Designing a minibinder against a bacterial nuclease-domain protein

The target is a bacterial Phage-Barnase-EndoU-ColicinE5/D-RelE like nuclease 2 domain-containing protein, or possibly one domain of it. Its site combines a helical patch bearing charged side chains and histidine with largely hydrophobic strands, bordered by polar loops.

Target sequence: MGAKRGAGAFVEIGVNRQLPSSRWYIEGDMKLATDYRGVSIRITYERLAHIIEHPELSDMEPAIMETLNNPEEVRRSQSDDKAFLYYRFLRATPAGDKYLCAVVKEGGVDAFLLTAYLTDKIKKSEMVWKKK

Starting binder, 81 residues: QKKEKEEKELRDELFSIADRVGYKEADKKSAKKLRKLAIEYIKKGFPLSDLENVKFILKVYDNYDDLVIEMIKIIEEIIKQ

In silico complex, binder last:
Amino acid sequence: MGAKRGAGAFVEIGVNRQLPSSRWYIEGDMKLATDYRGVSIRITYERLAHIIEHPELSDMEPAIMETLNNPEEVRRSQSDDKAFLYYRFLRATPAGDKYLCAVVKEGGVDAFLLTAYLTDKIKKSEMVWKKK
Amino acid sequence: QKKEKEEKELRDELFSIADRVGYKEADKKSAKKLRKLAIEYIKKGFPLSDLENVKFILKVYDNYDDLVIEMIKIIEEIIKQ
Repeated sequence: MGAKRGAGAFVEIGVNRQLPSSRWYIEGDMKLATDYRGVSIRITYERLAHIIEHPELSDMEPAIMETLNNPEEVRRSQSDDKAFLYYRFLRATPAGDKYLCAVVKEGGVDAFLLTAYLTDKIKKSEMVWKKK
Repeated sequence: QKKEKEEKELRDELFSIADRVGYKEADKKSAKKLRKLAIEYIKKGFPLSDLENVKFILKVYDNYDDLVIEMIKIIEEIIKQ
């Protein structure tokens, strides 16, 4: 999976090149968030709509953006080395005091939001960044 | 174009099923639909990386329901062909 999608330069950020269906969706149906590094993270309206359909996340678009922009820590996924877990602690969510985990996939020329969810635990995987 | 729209529609449905699993909203119909859509997706030559992402979403929620474990295995089988 990662090697096939990520055959191009992994660190390069921009619109999808030469992938007509993916490129069209991303350019026409998306929002850009800026993460803690200043990197643009693509968020399609369809992905965001599906994420916030769950009742405990229905009002959480701003929290997702804040978690990308100002996470408390970021970890690399153990199950996908191109996936990164952005964590921020939130008080008084519909599910109580929880971490919001925003999952970013980095592949090819860009990065995009894959999903987000509330959790009691930060996964114990490689820490790539921590807020001081 | 029509192929781009079809790819987007299939991809959206696949990810929607995966997202619903994270909130314990999956049932046997979800698993059957996942299999059908994933087979169609690969048969039409759409990117395998989207199926890998579906698998990852299913796994990230740490849901150990037997149905979810079955759904992960379905995707793994389809990816390997």

Every structure and outcome here is a computational prediction, and none comes from an experiment. Each round mutates the running best, initially the starting binder.

1. Problem: We change D to Y at position 19 and A to V at position 26. In the binder's first helix, D19 forms a salt bridge with target R47, while loop residue A26 has no steady contact. Is the binder improved? Solution: It appears not; predicted binding worsens greatly. No reliable pose emerges, perhaps because tyrosine cannot replace the charge pair.

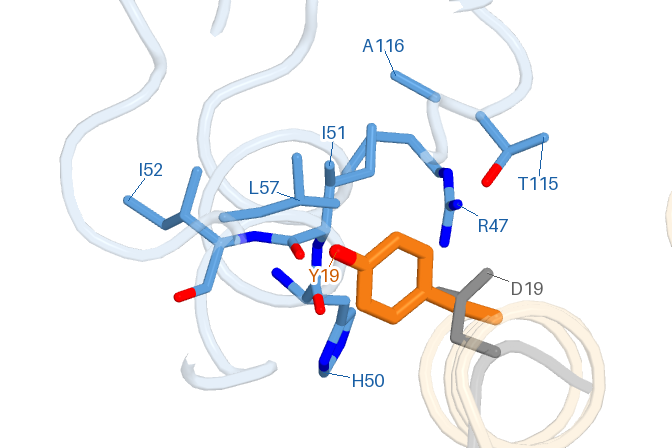
D to Y at position 19, overlaid on the earlier pose near target R47 and H50, with the old side chain gray, the new one orange and target residues blue. In every panel, a dashed line is a polar contact in that particular model; only those that persist from model to model count as bonds in the text.

2. Problem: Binder D12 lies against the like-charged target E46, and F56, in the third helix, rests on target residues including A83, V103 and L114. What do D to K at position 12 and F to R at position 56 do to predicted affinity? Solution: They lower it, and the pose becomes uncertain. Putting a charge on hydrophobic strands may outweigh any relief of repulsion.

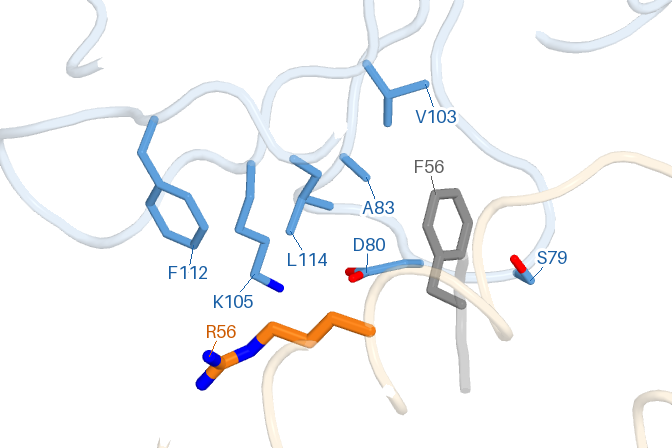
F to R at position 56, near target V103, K105 and L114.

3. Problem: Binder F15 only grazes target R47 and L114, while F56 covers the strands. In your view, do F to I at position 15 and F to K at position 56 make the binder stick better? Solution: No, predicted binding is far worse, with no dependable pose. Again, a charge at 56 is a plausible cause.

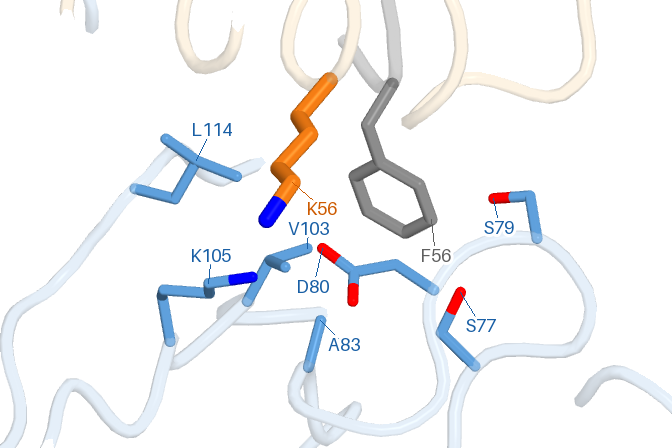
F to K at position 56, near target A83, V103 and L114.

4. Problem: Binder Y23 leans on target H54 and L57, and binder E52 has no steady partner. Do Y to W at position 23 and E to L at position 52 reduce predicted affinity? Solution: Yes, sharply. Tryptophan may be too bulky here, but without a trustworthy pose that remains a guess.

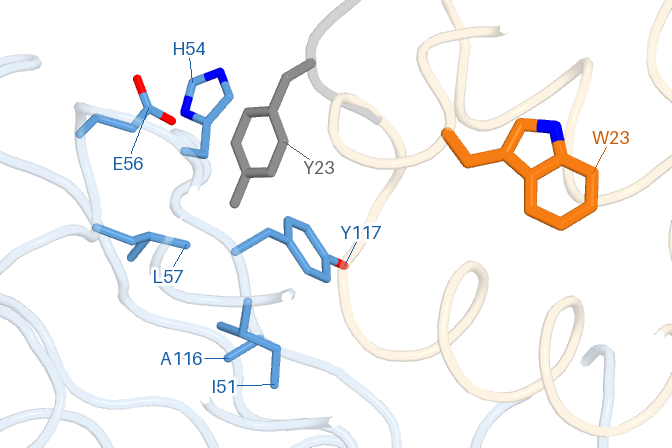
Y to W at position 23, overlaid on the earlier pose near target H54 and L57.

5. Problem: Neither E4 nor S49 of the binder steadily touches the target. Do E to T at position 4 and S to W at position 49 weaken predicted binding? Solution: Yes, they do. The binder's placement becomes uncertain, and the contacts do not explain why.

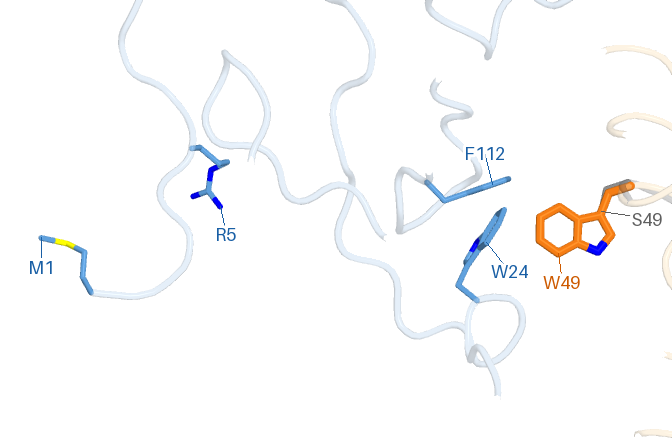
S to W at position 49, near target W24 and F112.

6. Problem: Binder S16 sits against target H50, while K33, in the second helix, makes no steady contact. Is the binder improved by S to A at position 16 and K to R at position 33? Solution: It appears so; predicted binding improves, and both mutations enter the running best. A16 still meets H50, R33 has no steady partner, and F56 loses target S79. Alanine may favor the helix and suit the histidine ring, though its effect is not isolated.

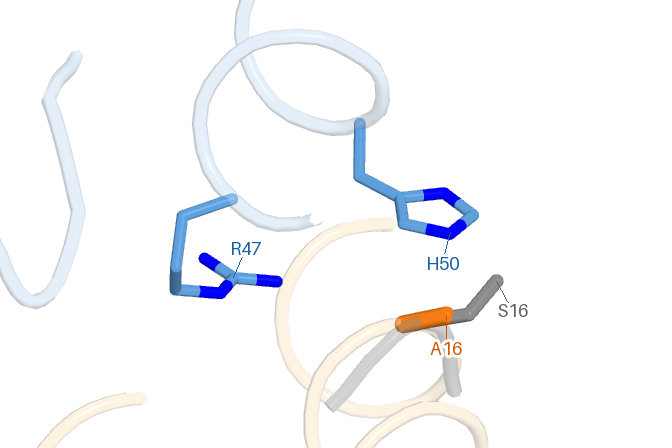
S to A at position 16, near target R47 and H50.

7. Problem: Binder D12 adjoins target E46, and the binder's loop residue D62 pairs with target K123. What do D to K at position 12 and D to T at position 62 do to predicted affinity? Solution: They lower it greatly, leaving no reliable pose. Losing the salt bridge may matter, although lysine at 12 has now accompanied two setbacks.

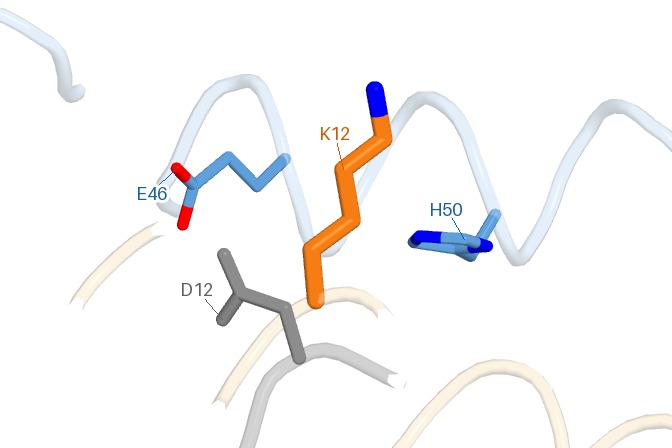
D to K at position 12, near target E46 and H50.

8. Problem: Binder F56 touches target S77, D80, A83, V103 and L114, while K80, in the fourth helix, has no steady contact. Would you expect F to I at position 56 and K to A at position 80 to make the binder stick better? Solution: Yes, predicted binding improves, and both are carried forward. I56 meets target D80, A83, K105 and L114, while binder K59 and V60 gain target S79 and V103, respectively. A smaller hydrophobic residue may let the helix settle closer, though position 80 could contribute.

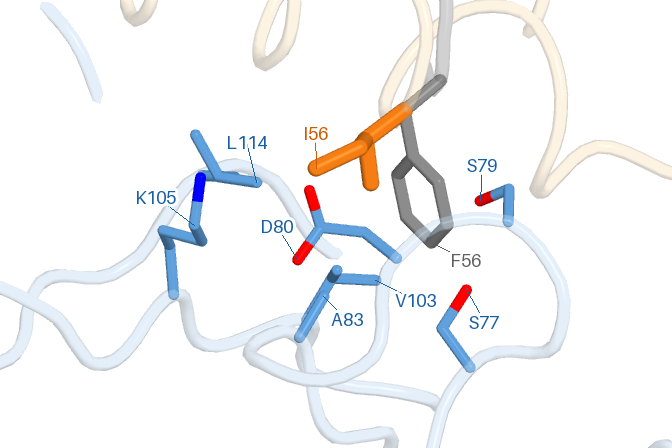
F to I at position 56, near target D80, A83, K105 and L114.

9. Problem: Binder D19 pairs with target R47 and hydrogen-bonds to T115. Binder V60 touches target V103 and Y117, its backbone bonding to Y117 and K123. Do D to Y at position 19 and V to L at position 60 reduce predicted affinity? Solution: Yes, greatly. Y19 hydrogen-bonds to target R47 and the L114 backbone and spreads over H50, I51 and T115. L60 keeps the packing but loses the backbone bonds. The added contact apparently cannot repay the lost polar interactions.

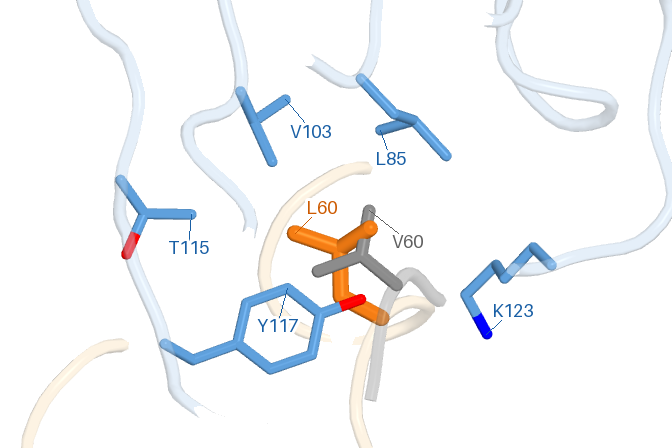
V to L at position 60, near target V103, Y117 and K123.

10. Problem: Binder G22, in the first helix, has no steady contact, and V60 lies on target V103 and Y117. Do G to I at position 22 and V to L at position 60 weaken predicted binding? Solution: No, they strengthen it, and both join the running best. I22 and Y23 now reach target Y117, while binder Y61 loses its contacts there and with T115. L60 retains the packing and the backbone bond to target K123. Enclosing Y117 probably helps, and leucine's acceptance here casts suspicion on Y19 in the previous round.

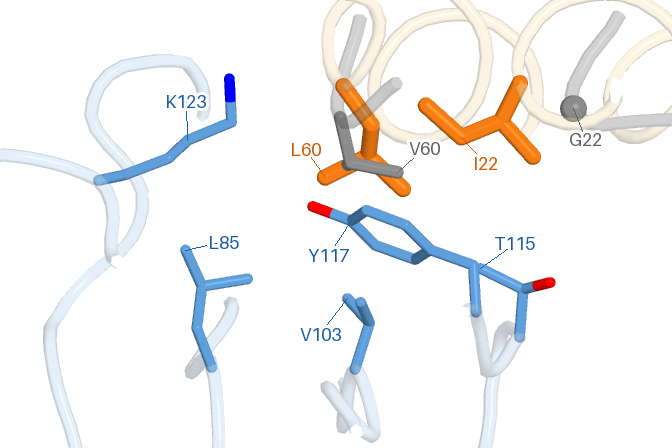
G to I at position 22 and V to L at position 60, near target V103 and Y117.

11. Problem: Binder E6 has no steady partner, while D19 holds target R47 and T115. Is the binder improved by E to I at position 6 and D to Y at position 19? Solution: It appears not; predicted binding is far worse. Y19 reaches target H50, T115 and the L114 backbone, but the salt bridge disappears. Binder A16 loses target H50, and Y23 loses target A116 and Y117, suggesting that the ring displaces its neighbors.

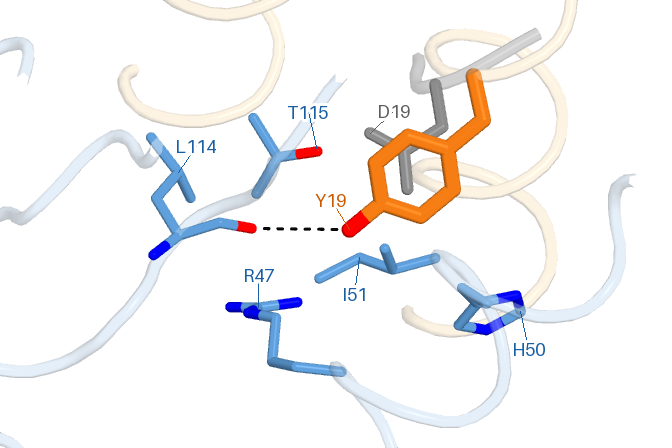
D to Y at position 19, near target H50, L114 and T115.

12. Problem: Binder K29, in the second helix, lacks a steady contact, unlike D19 with its bridge to target R47. What do D to Y at position 19 and K to E at position 29 do to predicted affinity? Solution: They lower it steeply. Y19 hydrogen-bonds to R47, yet binder A16 and Y23 suffer the same losses. A neutral hydrogen bond seems a poor substitute for the charge pair.

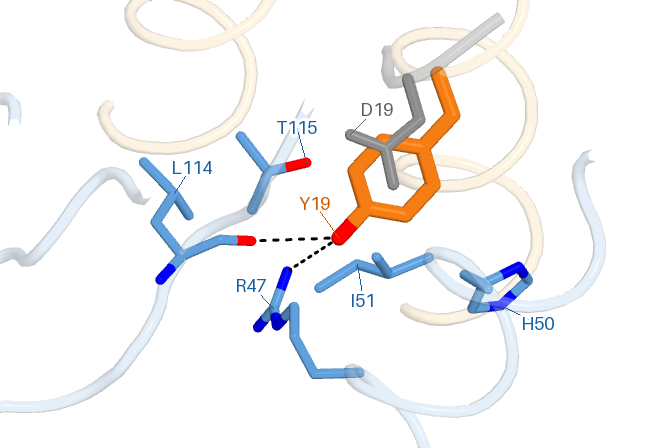
D to Y at position 19, near target R47, H50 and T115.

13. Problem: Binder N53, in the third helix, hydrogen-bonds to target K105 and touches L114, while D19 pairs with target R47. Do you think D to Y at position 19 and N to D at position 53 make the binder stick better? Solution: No, predicted binding is much worse. D53 gains a salt bridge with K105, but Y19 loses R47, and binder A16 and Y23 again shed contacts, which probably costs more.

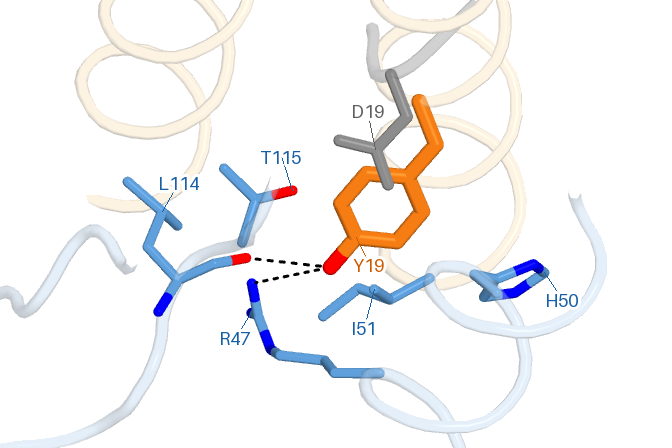
D to Y at position 19, beside target R47, H50 and I51.

14. Problem: Binder L48 has no steady target contact, while D19 engages target R47 and T115. Do D to Y at position 19 and L to K at position 48 reduce predicted affinity? Solution: Yes, severely. Y19 touches only target H50, and the same neighboring contacts vanish. Such similar losses with different companion mutations point to the tyrosine.

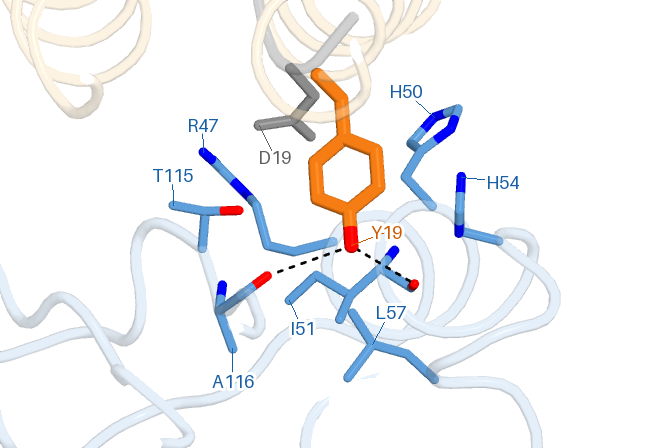
D to Y at position 19, near target H50, H54 and T115.

15. Problem: Binder E6 lacks a steady partner, and N53 meets target K105 and L114. Do E to I at position 6 and N to D at position 53 weaken predicted binding? Solution: Yes, greatly. D53 pairs with K105 but also sits near the negative target D80, and binder D19 loses its bridge to target R47. Repulsion may shift the binder, though I6, which makes no steady contact, cannot be cleared.

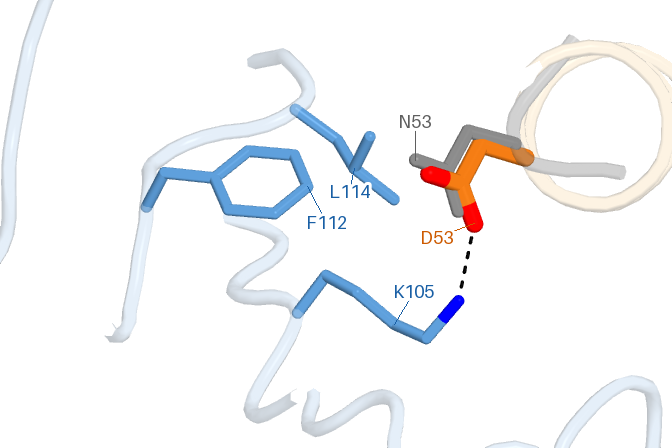
N to D at position 53, near target K105, F112 and L114.

16. Problem: Binder F15 now rests on target R47 and L114, and I56 on target D80, A83, K105 and L114. Is the binder improved by F to K at position 15 and I to E at position 56? Solution: It appears not; predicted binding falls sharply, and no convincing pose remains. Surrounding L114 with charges is the likely problem.

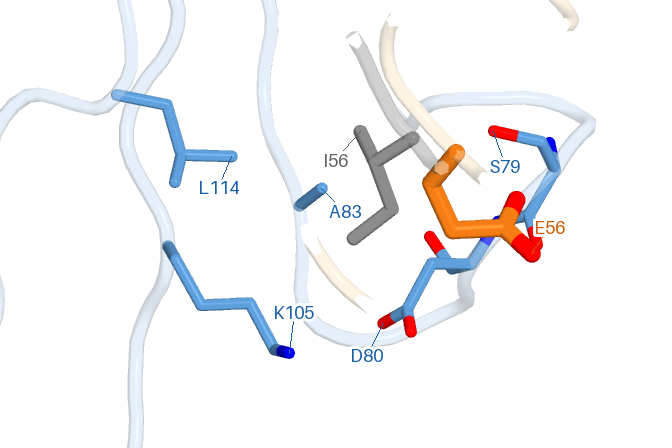
I to E at position 56, overlaid on the earlier pose near target D80, K105 and L114.

17. Problem: Binder D12 touches target E46, and D19 bonds to target R47 and T115. What do D to H at position 12 and D to E at position 19 do to predicted affinity? Solution: They lower it. E19 keeps both bonds, H12 hydrogen-bonds to target H50, and binder R11 pairs with E46. However, binder A16 loses H50, and Y23 loses target L57 and A116. Either larger side chain may nudge the first helix out of place.

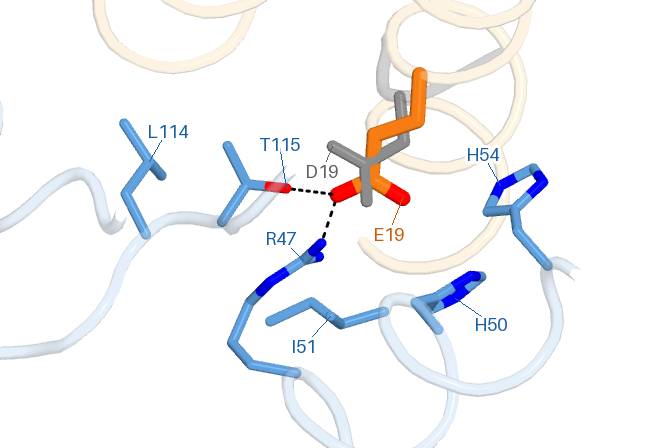
D to E at position 19, near target R47 and T115.

The overall best comes from round 10 and is predicted to bind far better than the start, with a confidently modelled interface. It carries A16, I22, R33, I56, L60 and A80.

Final sequence: QKKEKEEKELRDELFAIADRVIYKEADKKSAKRLRKLAIEYIKKGFPLSDLENVKIILKLYDNYDDLVIEMIKIIEEIIAQ

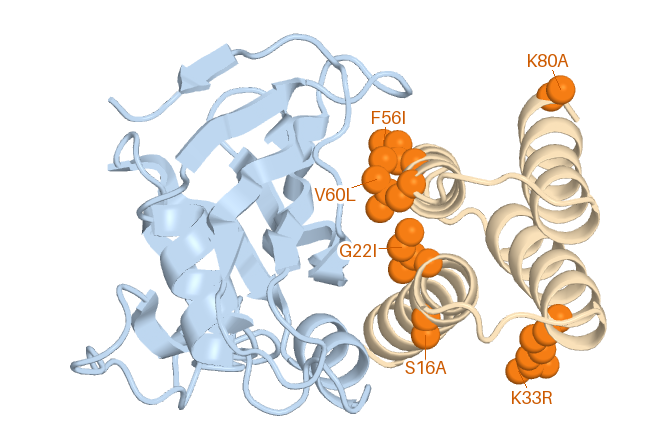
The final complex, with the target pale blue, the binder pale orange and side chains that differ from the start as orange spheres.

What does this target want? Along the binder's first helix, the predictions favor aspartate at 19 for target R47 and T115, a small residue at 16 against target H50, and phenylalanine at 15 beside target L114. Isoleucine at 22 and tyrosine at 23 cover target Y117, with the tyrosine also reaching H54 and L57.

Along the third helix, they favor neutral asparagine at 53 for target K105 and aliphatic side chains at 56, 57 and 60 over the strands, followed by loop aspartate 62 for target K123. Since mutations come in pairs, these individual preferences are inferences. The predictions argue against tyrosine at 19 and either charge at 56, and more tentatively against aspartate at 53, glutamate at 19, tryptophan at 23 and lysine at 12.